User: How can a binder grip a surface where an exposed tryptophan lies among glutamines and positively charged side chains? The target is a winged helix-turn-helix domain-containing protein from Enterobacteriaceae.

Target: MYSNQGSKNNLNGSEASSWPPGSTSNKDNRDMVLFGYNLYNTALVNIKESTITSITVQNVGKTIILKTTMMRLFIFFLNRGTDRLISVDEILKEVWDNYHLSSSSQRLWQVLQSLKTKLGTLGIPDDFIVRTEAGGYRVKIEFVIPLYYQRKKVSS

Starting minibinder: QNEDEDDDFDDDEEFNEEQDRIFNELFAEFLAVLERAKKRKGGKPLSRKEIKREFKRFYEEHKDEFSKHFPFNIDFKDLFEFFYELVKKQ

This is the structural model for those sequences.
Amino acid sequence: MYSNQGSKNNLNGSEASSWPPGSTSNKDNRDMVLFGYNLYNTALVNIKESTITSITVQNVGKTIILKTTMMRLFIFFLNRGTDRLISVDEILKEVWDNYHLSSSSQRLWQVLQSLKTKLGTLGIPDDFIVRTEAGGYRVKIEFVIPLYYQRKKVSS
Amino acid sequence: QNEDEDDDFDDDEEFNEEQDRIFNELFAEFLAVLERAKKRKGGKPLSRKEIKREFKRFYEEHKDEFSKHFPFNIDFKDLFEFFYELVKKQ
């Protein structure tokens, strides 16, 4: 039973508190569908409806609707909200150019300022998305919880 | 296939070509301010702190123009970082 050359340093590695990463991607056996985000326990993003709804007591149910490009920008930040710097060129390509829209740094700045203003009406802090001195942007991902549902595959 | 090529965003009142033009005019005016400051310094490059000082003055002098043409909250620090990045690309 130990003839497996794949001698790992821990045939039961780290107490099995985690599962094998990577080999069970969402396309393997269970389709997890991203439908939104919980932001700071303050608001819920619904991707399909392009809405952000407050869940605070003061603003419960208050909902804003984002236009298509603005929501695409927001989702891009939420999906890329690791600790890395996100360059302006990457944003312009992924949010504008790939959708055949004219892009500019000025337009990105305008859309982002409007987005931050709208998020502020729901209580999202101004420093959720910040422009850095090195150029580009960072997102405080620790306050973002992606929300999934599991889609049952049809089988015959 | 026409929906694949359709541009859905041209009627957005928040984002139009007039605002882009006005932004570019403001930035060009700021570049002229920096050029004059550079000449007063004997042609030497301006430091980040010097550029920030010039931008603060420029922003206060044009604050009404920014507010009139951009109907959203403008964070001075965010705007400065954006202008500074554009200056560095010159």

Expert: It must cover the greasy ring while leaving polar groups with partners or water. All structures and outcomes here are computed predictions, with no experiment behind them. The binder has 90 residues, so higher numbers always belong to the target, and lower ones are the binder's unless stated.

User: Phe23, in the binder's first helix, rests against Gln106 and Trp109. Hypothetically, would F23L make binding worse or better?

Expert: Better, by prediction. Leucine reaches the same residues, so a smaller aliphatic group may simply fit more comfortably. This mutant becomes the parent, the design on which further edits are made and judged.

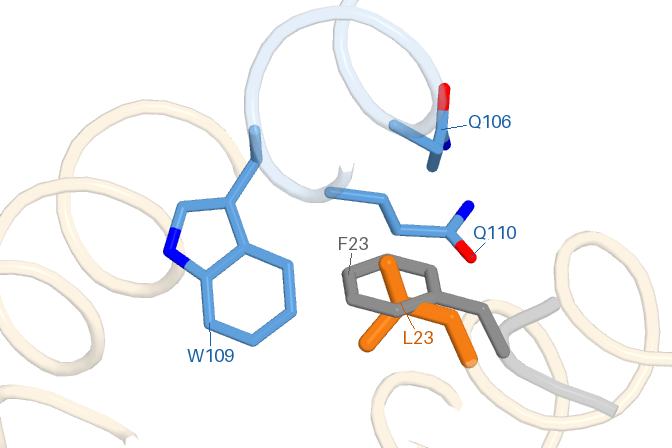
F23L, with the old side chain gray, the new one orange, and target Gln106, Trp109 and Gln110 blue. Each close-up shows one of several predicted models, with close polar atoms joined by dashes; the text counts only contacts that most of the models share.

User: Loop residue Phe9 grazes target Lys67. How does F9Y alter the interaction?

Expert: The predicted interaction is about the same, so the parent stays. Tyr9 finds no lasting partner, which may be why its hydroxyl adds nothing.

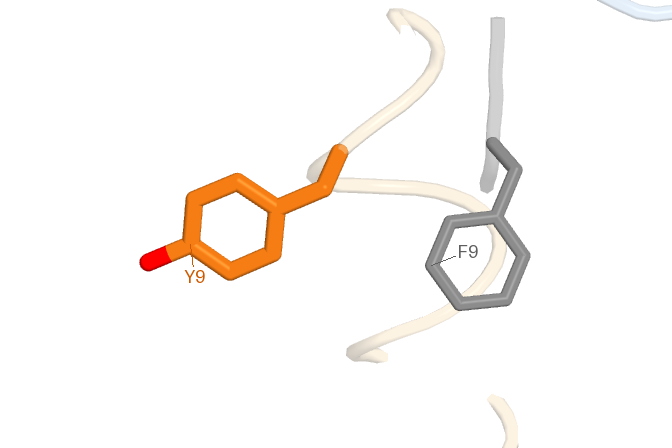
F9Y, with the old binder laid onto the new pose and no target residue near enough to draw.

User: Phe15 in helix 1 lies against Arg107, Gln110, Val111 and Ser114, and its backbone hydrogen-bonds to Arg107. Does F15V improve affinity?

Expert: No, predicted affinity drops. Valine keeps none of these contacts, probably because it is too short, and packing by Phe72 and Ile74 also suffers. Phe15 stays.

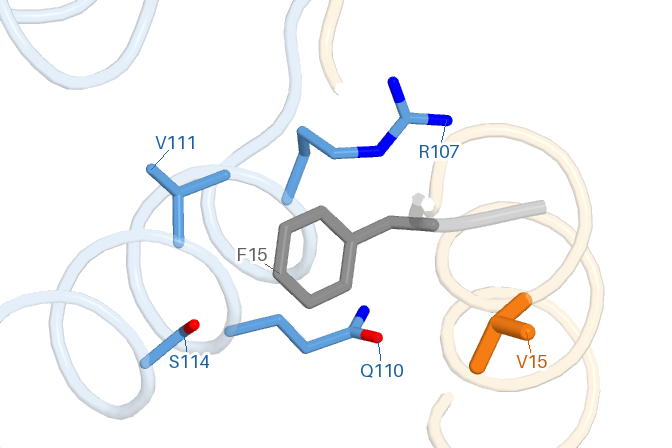
F15V beside target Arg107, Gln110, Val111 and Ser114.

User: In helix 3, Asp78 hydrogen-bonds to Gln113 and pairs with Lys116, while Phe82 covers Ser105, Gln106, Trp109 and Arg131. Would changing both along with Phe15, as F15L, D78L and F82Y, make binding worse or better?

Expert: Far worse, in the prediction, and the mutant is dropped. It cannot be placed reliably on the target. Losing a salt bridge and an aromatic contact together is a plausible cause, but no edit can be singled out.

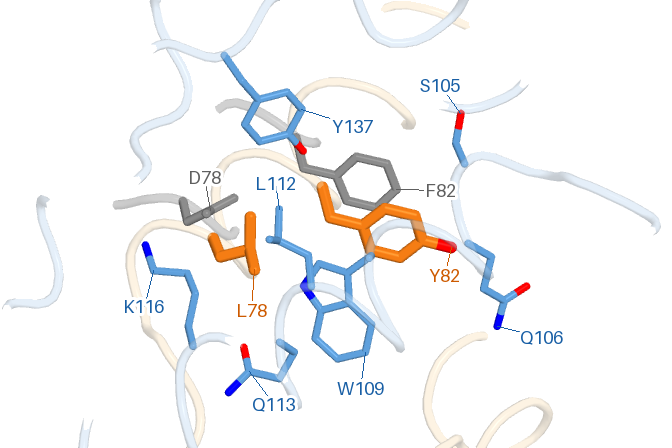
D78L and F82Y with target residues including Gln106, Trp109, Gln113 and Lys116.

User: What does D78E, which lengthens that partner of Gln113 and Lys116, do to the interaction?

Expert: The modelled interaction is diminished. Glu78 keeps both partners and also reaches Arg131, but Phe82 loses its contact with that arginine. The longer chain may disturb neighbouring packing, and Asp78 is retained.

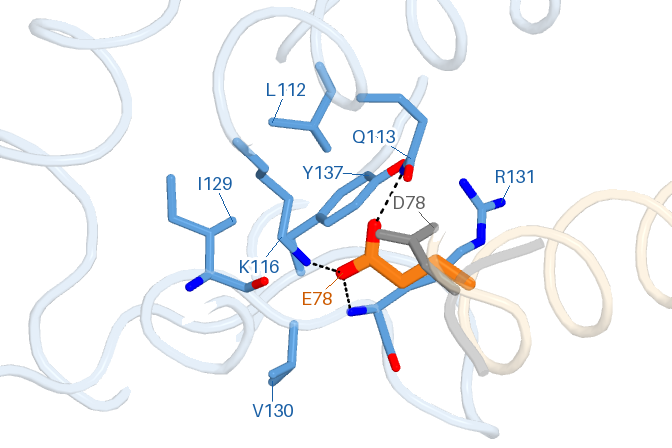
D78E with target residues including Gln113, Lys116 and Arg131.

User: Asn24 in helix 1 touches Gln106 and hydrogen-bonds to it. Does N24D raise affinity?

Expert: Yes, computed affinity improves, and N24D joins the parent. The hydrogen bond persists, while Leu23 gains contact with Gln110 and Phe72 with Thr117. A carboxylate may be a better acceptor here, and plausibly suits the basic surroundings.

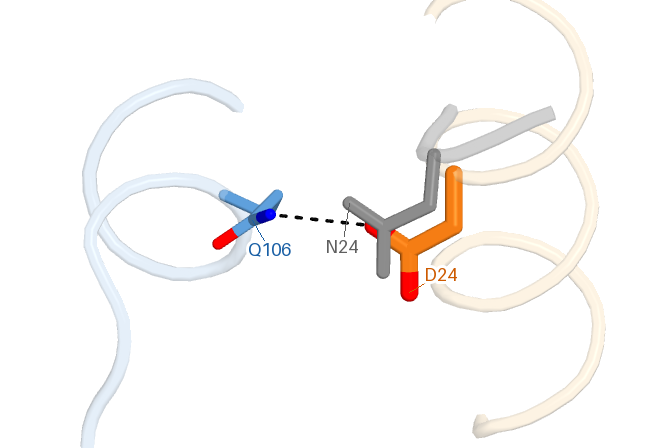
N24D beside target Gln106.

User: Loop residue Phe72 spreads across Trp109, Gln110, Gln113, Ser114 and Thr117. Would F72N bind worse or better?

Expert: Far worse, as modelled, so Phe72 stays. Asn72 holds only Thr117, the binder shifts, and the salt bridge from Arg48 to Glu133 disappears. A small amide apparently cannot replace the ring's broad cover of the target helix.

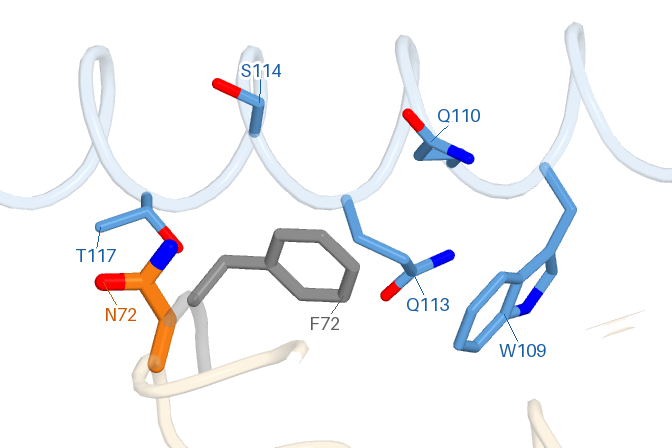
F72N with target Trp109, Gln110, Gln113, Ser114 and Thr117.

User: In the binder's opening loop, Asp10 brushes Leu101, while Asp11 touches target Lys67 and hydrogen-bonds to the backbone of target Thr68 and Thr69. Asp20 in helix 1 pairs with Arg107 and hydrogen-bonds to Gln110. How do D10E, D11Q and D20N alter the interaction?

Expert: It is predicted to be greatly diminished, and the parent stands. No dependable bound arrangement emerges. Neutralising two acids that face basic residues may be responsible, though the edits are not separated.

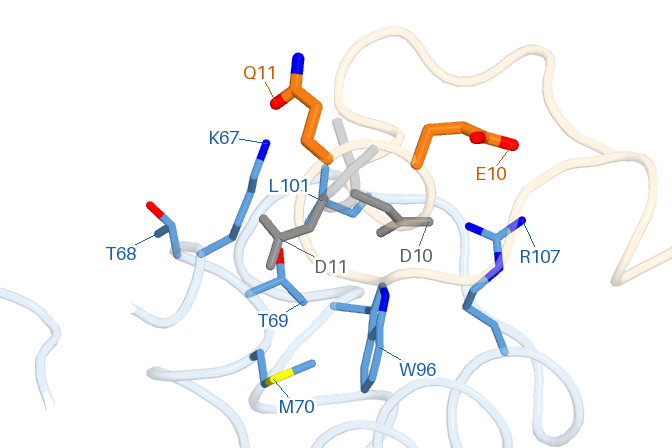
D11Q and D10E, laid onto the parent's pose, with target residues including Lys67, Thr68, Thr69 and Leu101.

User: Loop residue Asp8 skims Leu101, Asn16 in helix 1 has no regular partner, and loop residue Asn73 hydrogen-bonds through its backbone to Thr117. Do D8N, N16M and N73K improve affinity?

Expert: Yes, expected affinity rises, and all three carry forward. In a shifted pose, Met16 lies against Arg107 and Gln110, Lys73 keeps the backbone bond and adds a salt bridge to Asp126, and Asn8 is unengaged. Glu13 also pairs with Arg107. Both packing and charge pairing could contribute.

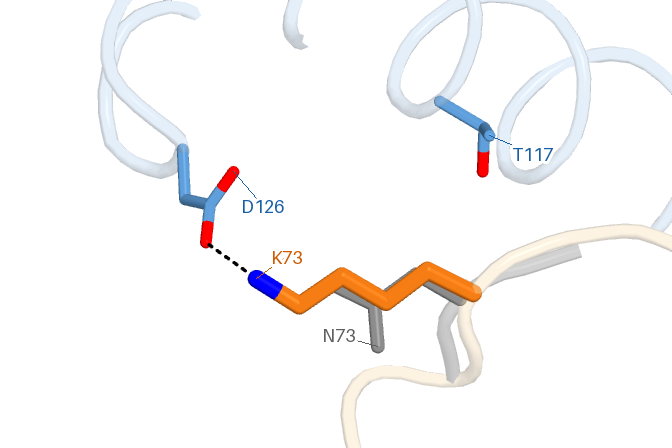
N73K with target Thr117 and Asp126.

User: Phe58 in helix 2 makes no lasting target contact, and Glu85 in helix 3 pairs with Arg131. Would F58W with E85D make binding worse or better?

Expert: Better, by prediction, making this the parent. Trp58 still has no target partner and Asp85 keeps the salt bridge, so the contacts do not explain the gain.

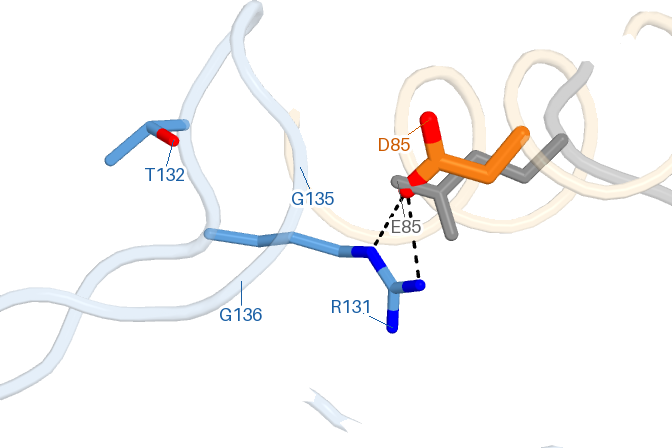
E85D with target Arg131, Thr132, Gly135 and Gly136.

User: Phe72 now covers Trp109, Gln110, Gln113 and Ser114, and Phe82 still meets Ser105, Gln106, Trp109 and Arg131. What do F72Y and F82L do to the interaction?

Expert: They leave the predicted interaction essentially unaltered and are not kept. Tyr72 preserves the ring's contacts, touches Thr117 and hydrogen-bonds to Gln110, while Leu82 loses Arg131. Both may be tolerated, or their effects may cancel.

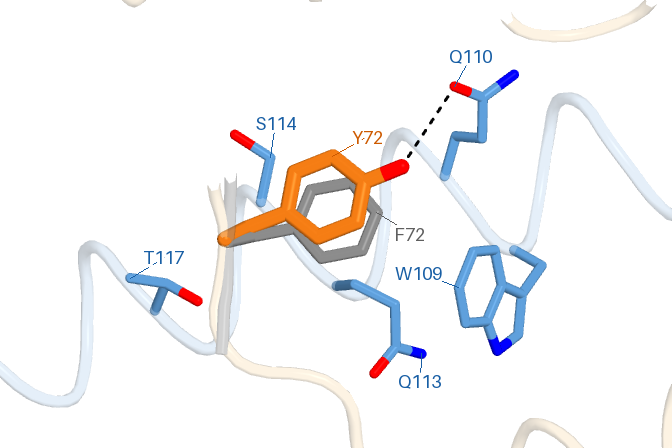
F72Y with target Trp109, Gln110, Gln113, Ser114 and Thr117.

User: Met16 leans on Arg107. Does M16Q improve affinity when combined with F82L, again replacing the ring beside Trp109 and Arg131?

Expert: No, computed affinity is steady, and the parent remains. Gln16 touches Arg107 and hydrogen-bonds to it, while Leu82 again keeps everything except Arg131. This suggests leucine can do much of the ring's work at 82.

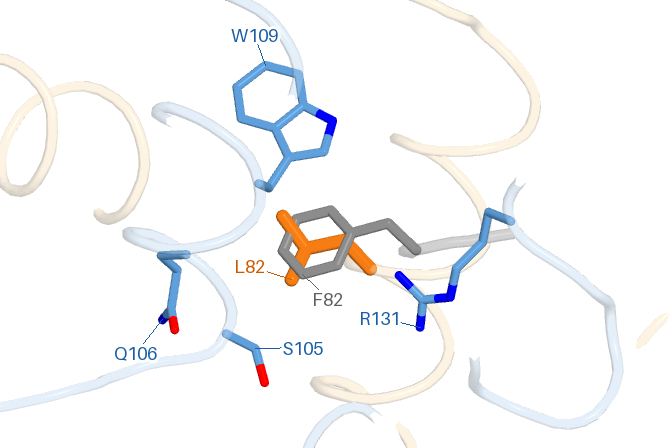
F82L with target Ser105, Gln106, Trp109 and Arg131.

User: Loop residue Glu5 just reaches target Ile65, and Glu13 in helix 1 pairs with Arg107. Would E5T and E13F, plus F82Y beside Trp109, make binding worse or better?

Expert: Worse, as modelled, so none is adopted. Thr5 is unengaged, Phe13 touches Arg107 without a salt bridge, and Tyr82 keeps the old ring's partners. The lost charge pair or an awkwardly placed hydroxyl could be the cost.

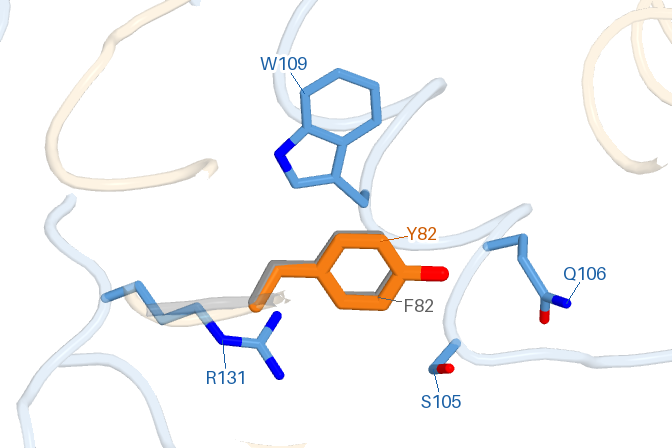
F82Y with target Ser105, Gln106, Trp109 and Arg131.

User: Gln19 in helix 1 makes only glancing contact with Gln110. How does Q19T alter the interaction?

Expert: The predicted interaction weakens, and Gln19 stays. Thr19 hydrogen-bonds to Gln110, but packing is lost between Phe9 and Ser114 and between Asp24 and Gln106. Threonine's branched side chain may sit poorly in the helix, outweighing the new bond.

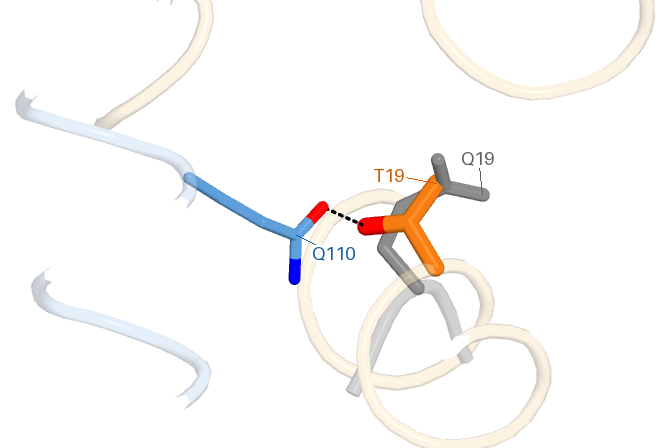
Q19T beside target Gln110.

User: Glu5 grazes target Ile65, Asp10 now contacts target Thr69 and Met70, bonding to the latter's backbone, and Asp85 pairs with Arg131. Do E5Q, D10E and D85H improve affinity?

Expert: No, predicted affinity falls, and the parent is unchanged. Gln5 has no partner, Glu10 keeps its contacts and adds target Lys67, and His85 touches Gly135 instead of pairing with Arg131. That missing salt bridge is a likely cause, though it is not isolated.

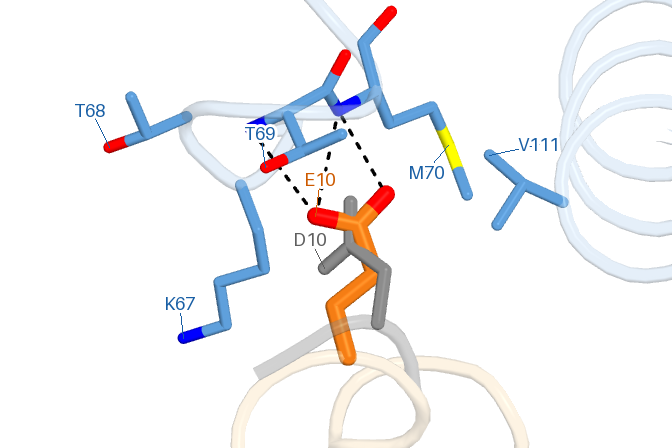
D10E with target Lys67, Thr68, Thr69, Met70 and Val111.

User: Leu23 sits against Gln106, Trp109 and Gln110. Would reverting it with L23F make this parent bind worse or better?

Expert: Worse, by prediction, so leucine stays. Phenylalanine misses Gln110, and neighbouring Asp24 loses its packing against Gln106, again suggesting that the ring fits this space less well.

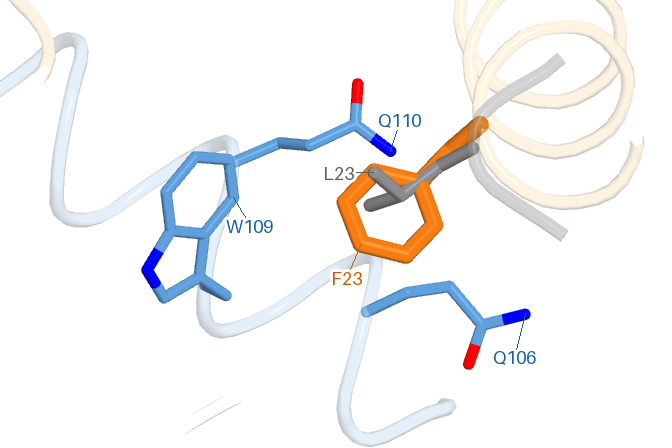
L23F with target Gln106, Trp109 and Gln110.

User: And how does F72L, replacing the ring over Trp109, Gln110, Gln113 and Ser114, alter the interaction?

Expert: The computed interaction is diminished, and Phe72 is retained. Leucine reaches only Gln113 and Ser114. Together with the asparagine and tyrosine mutants, this suggests that spanning the patch takes an aromatic ring.

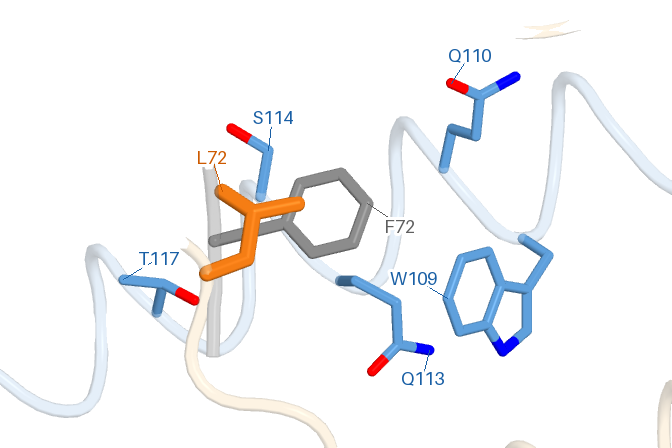
F72L with target Trp109, Gln110, Gln113, Ser114 and Thr117.

User: Which design comes out best overall?

Expert: The one carrying D8N, N16M, F23L, N24D, F58W, N73K and E85D. Its interface is modelled with confidence and is predicted to be far better than the starting one.

Sequence: QNEDEDDNFDDDEEFMEEQDRILDELFAEFLAVLERAKKRKGGKPLSRKEIKREFKRWYEEHKDEFSKHFPFKIDFKDLFEFFYDLVKKQ

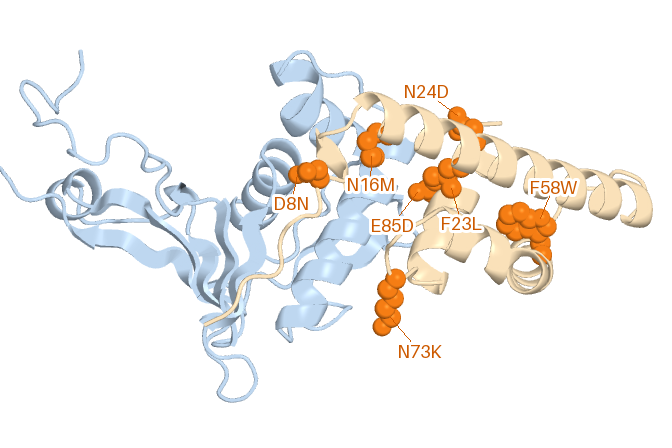
The whole final complex, with the target pale blue, the binder pale orange, and side chains that differ from the start as orange spheres.

User: What does this target want from a binder?

Expert: The predictions favor a hydrophobic cluster around target Trp109: leucine at binder position 23, an aromatic ring at 72, and phenylalanine or perhaps leucine at 82, supported by Ile74 and Leu79. Phe15 matters in the early pose, although it is not among the final contacts.

Around that cluster, they favor complementary charges. Glu13 and Asp20 face Arg107, Asp78 faces Lys116, and Asp85 faces Arg131, while Arg48 and Lys73 meet Glu133 and Asp126. Asp24 hydrogen-bonds to Gln106, and the acidic opening loop lies along target Lys67 to Met70. Much of the support for these charges comes from combined edits.

They disfavor smaller, nonaromatic residues at 72, phenylalanine at 23, a longer acid at 78, threonine at 19, and combinations that strip acids from their basic partners. An extra hydrogen bond does not appear worth disturbing the surrounding packing.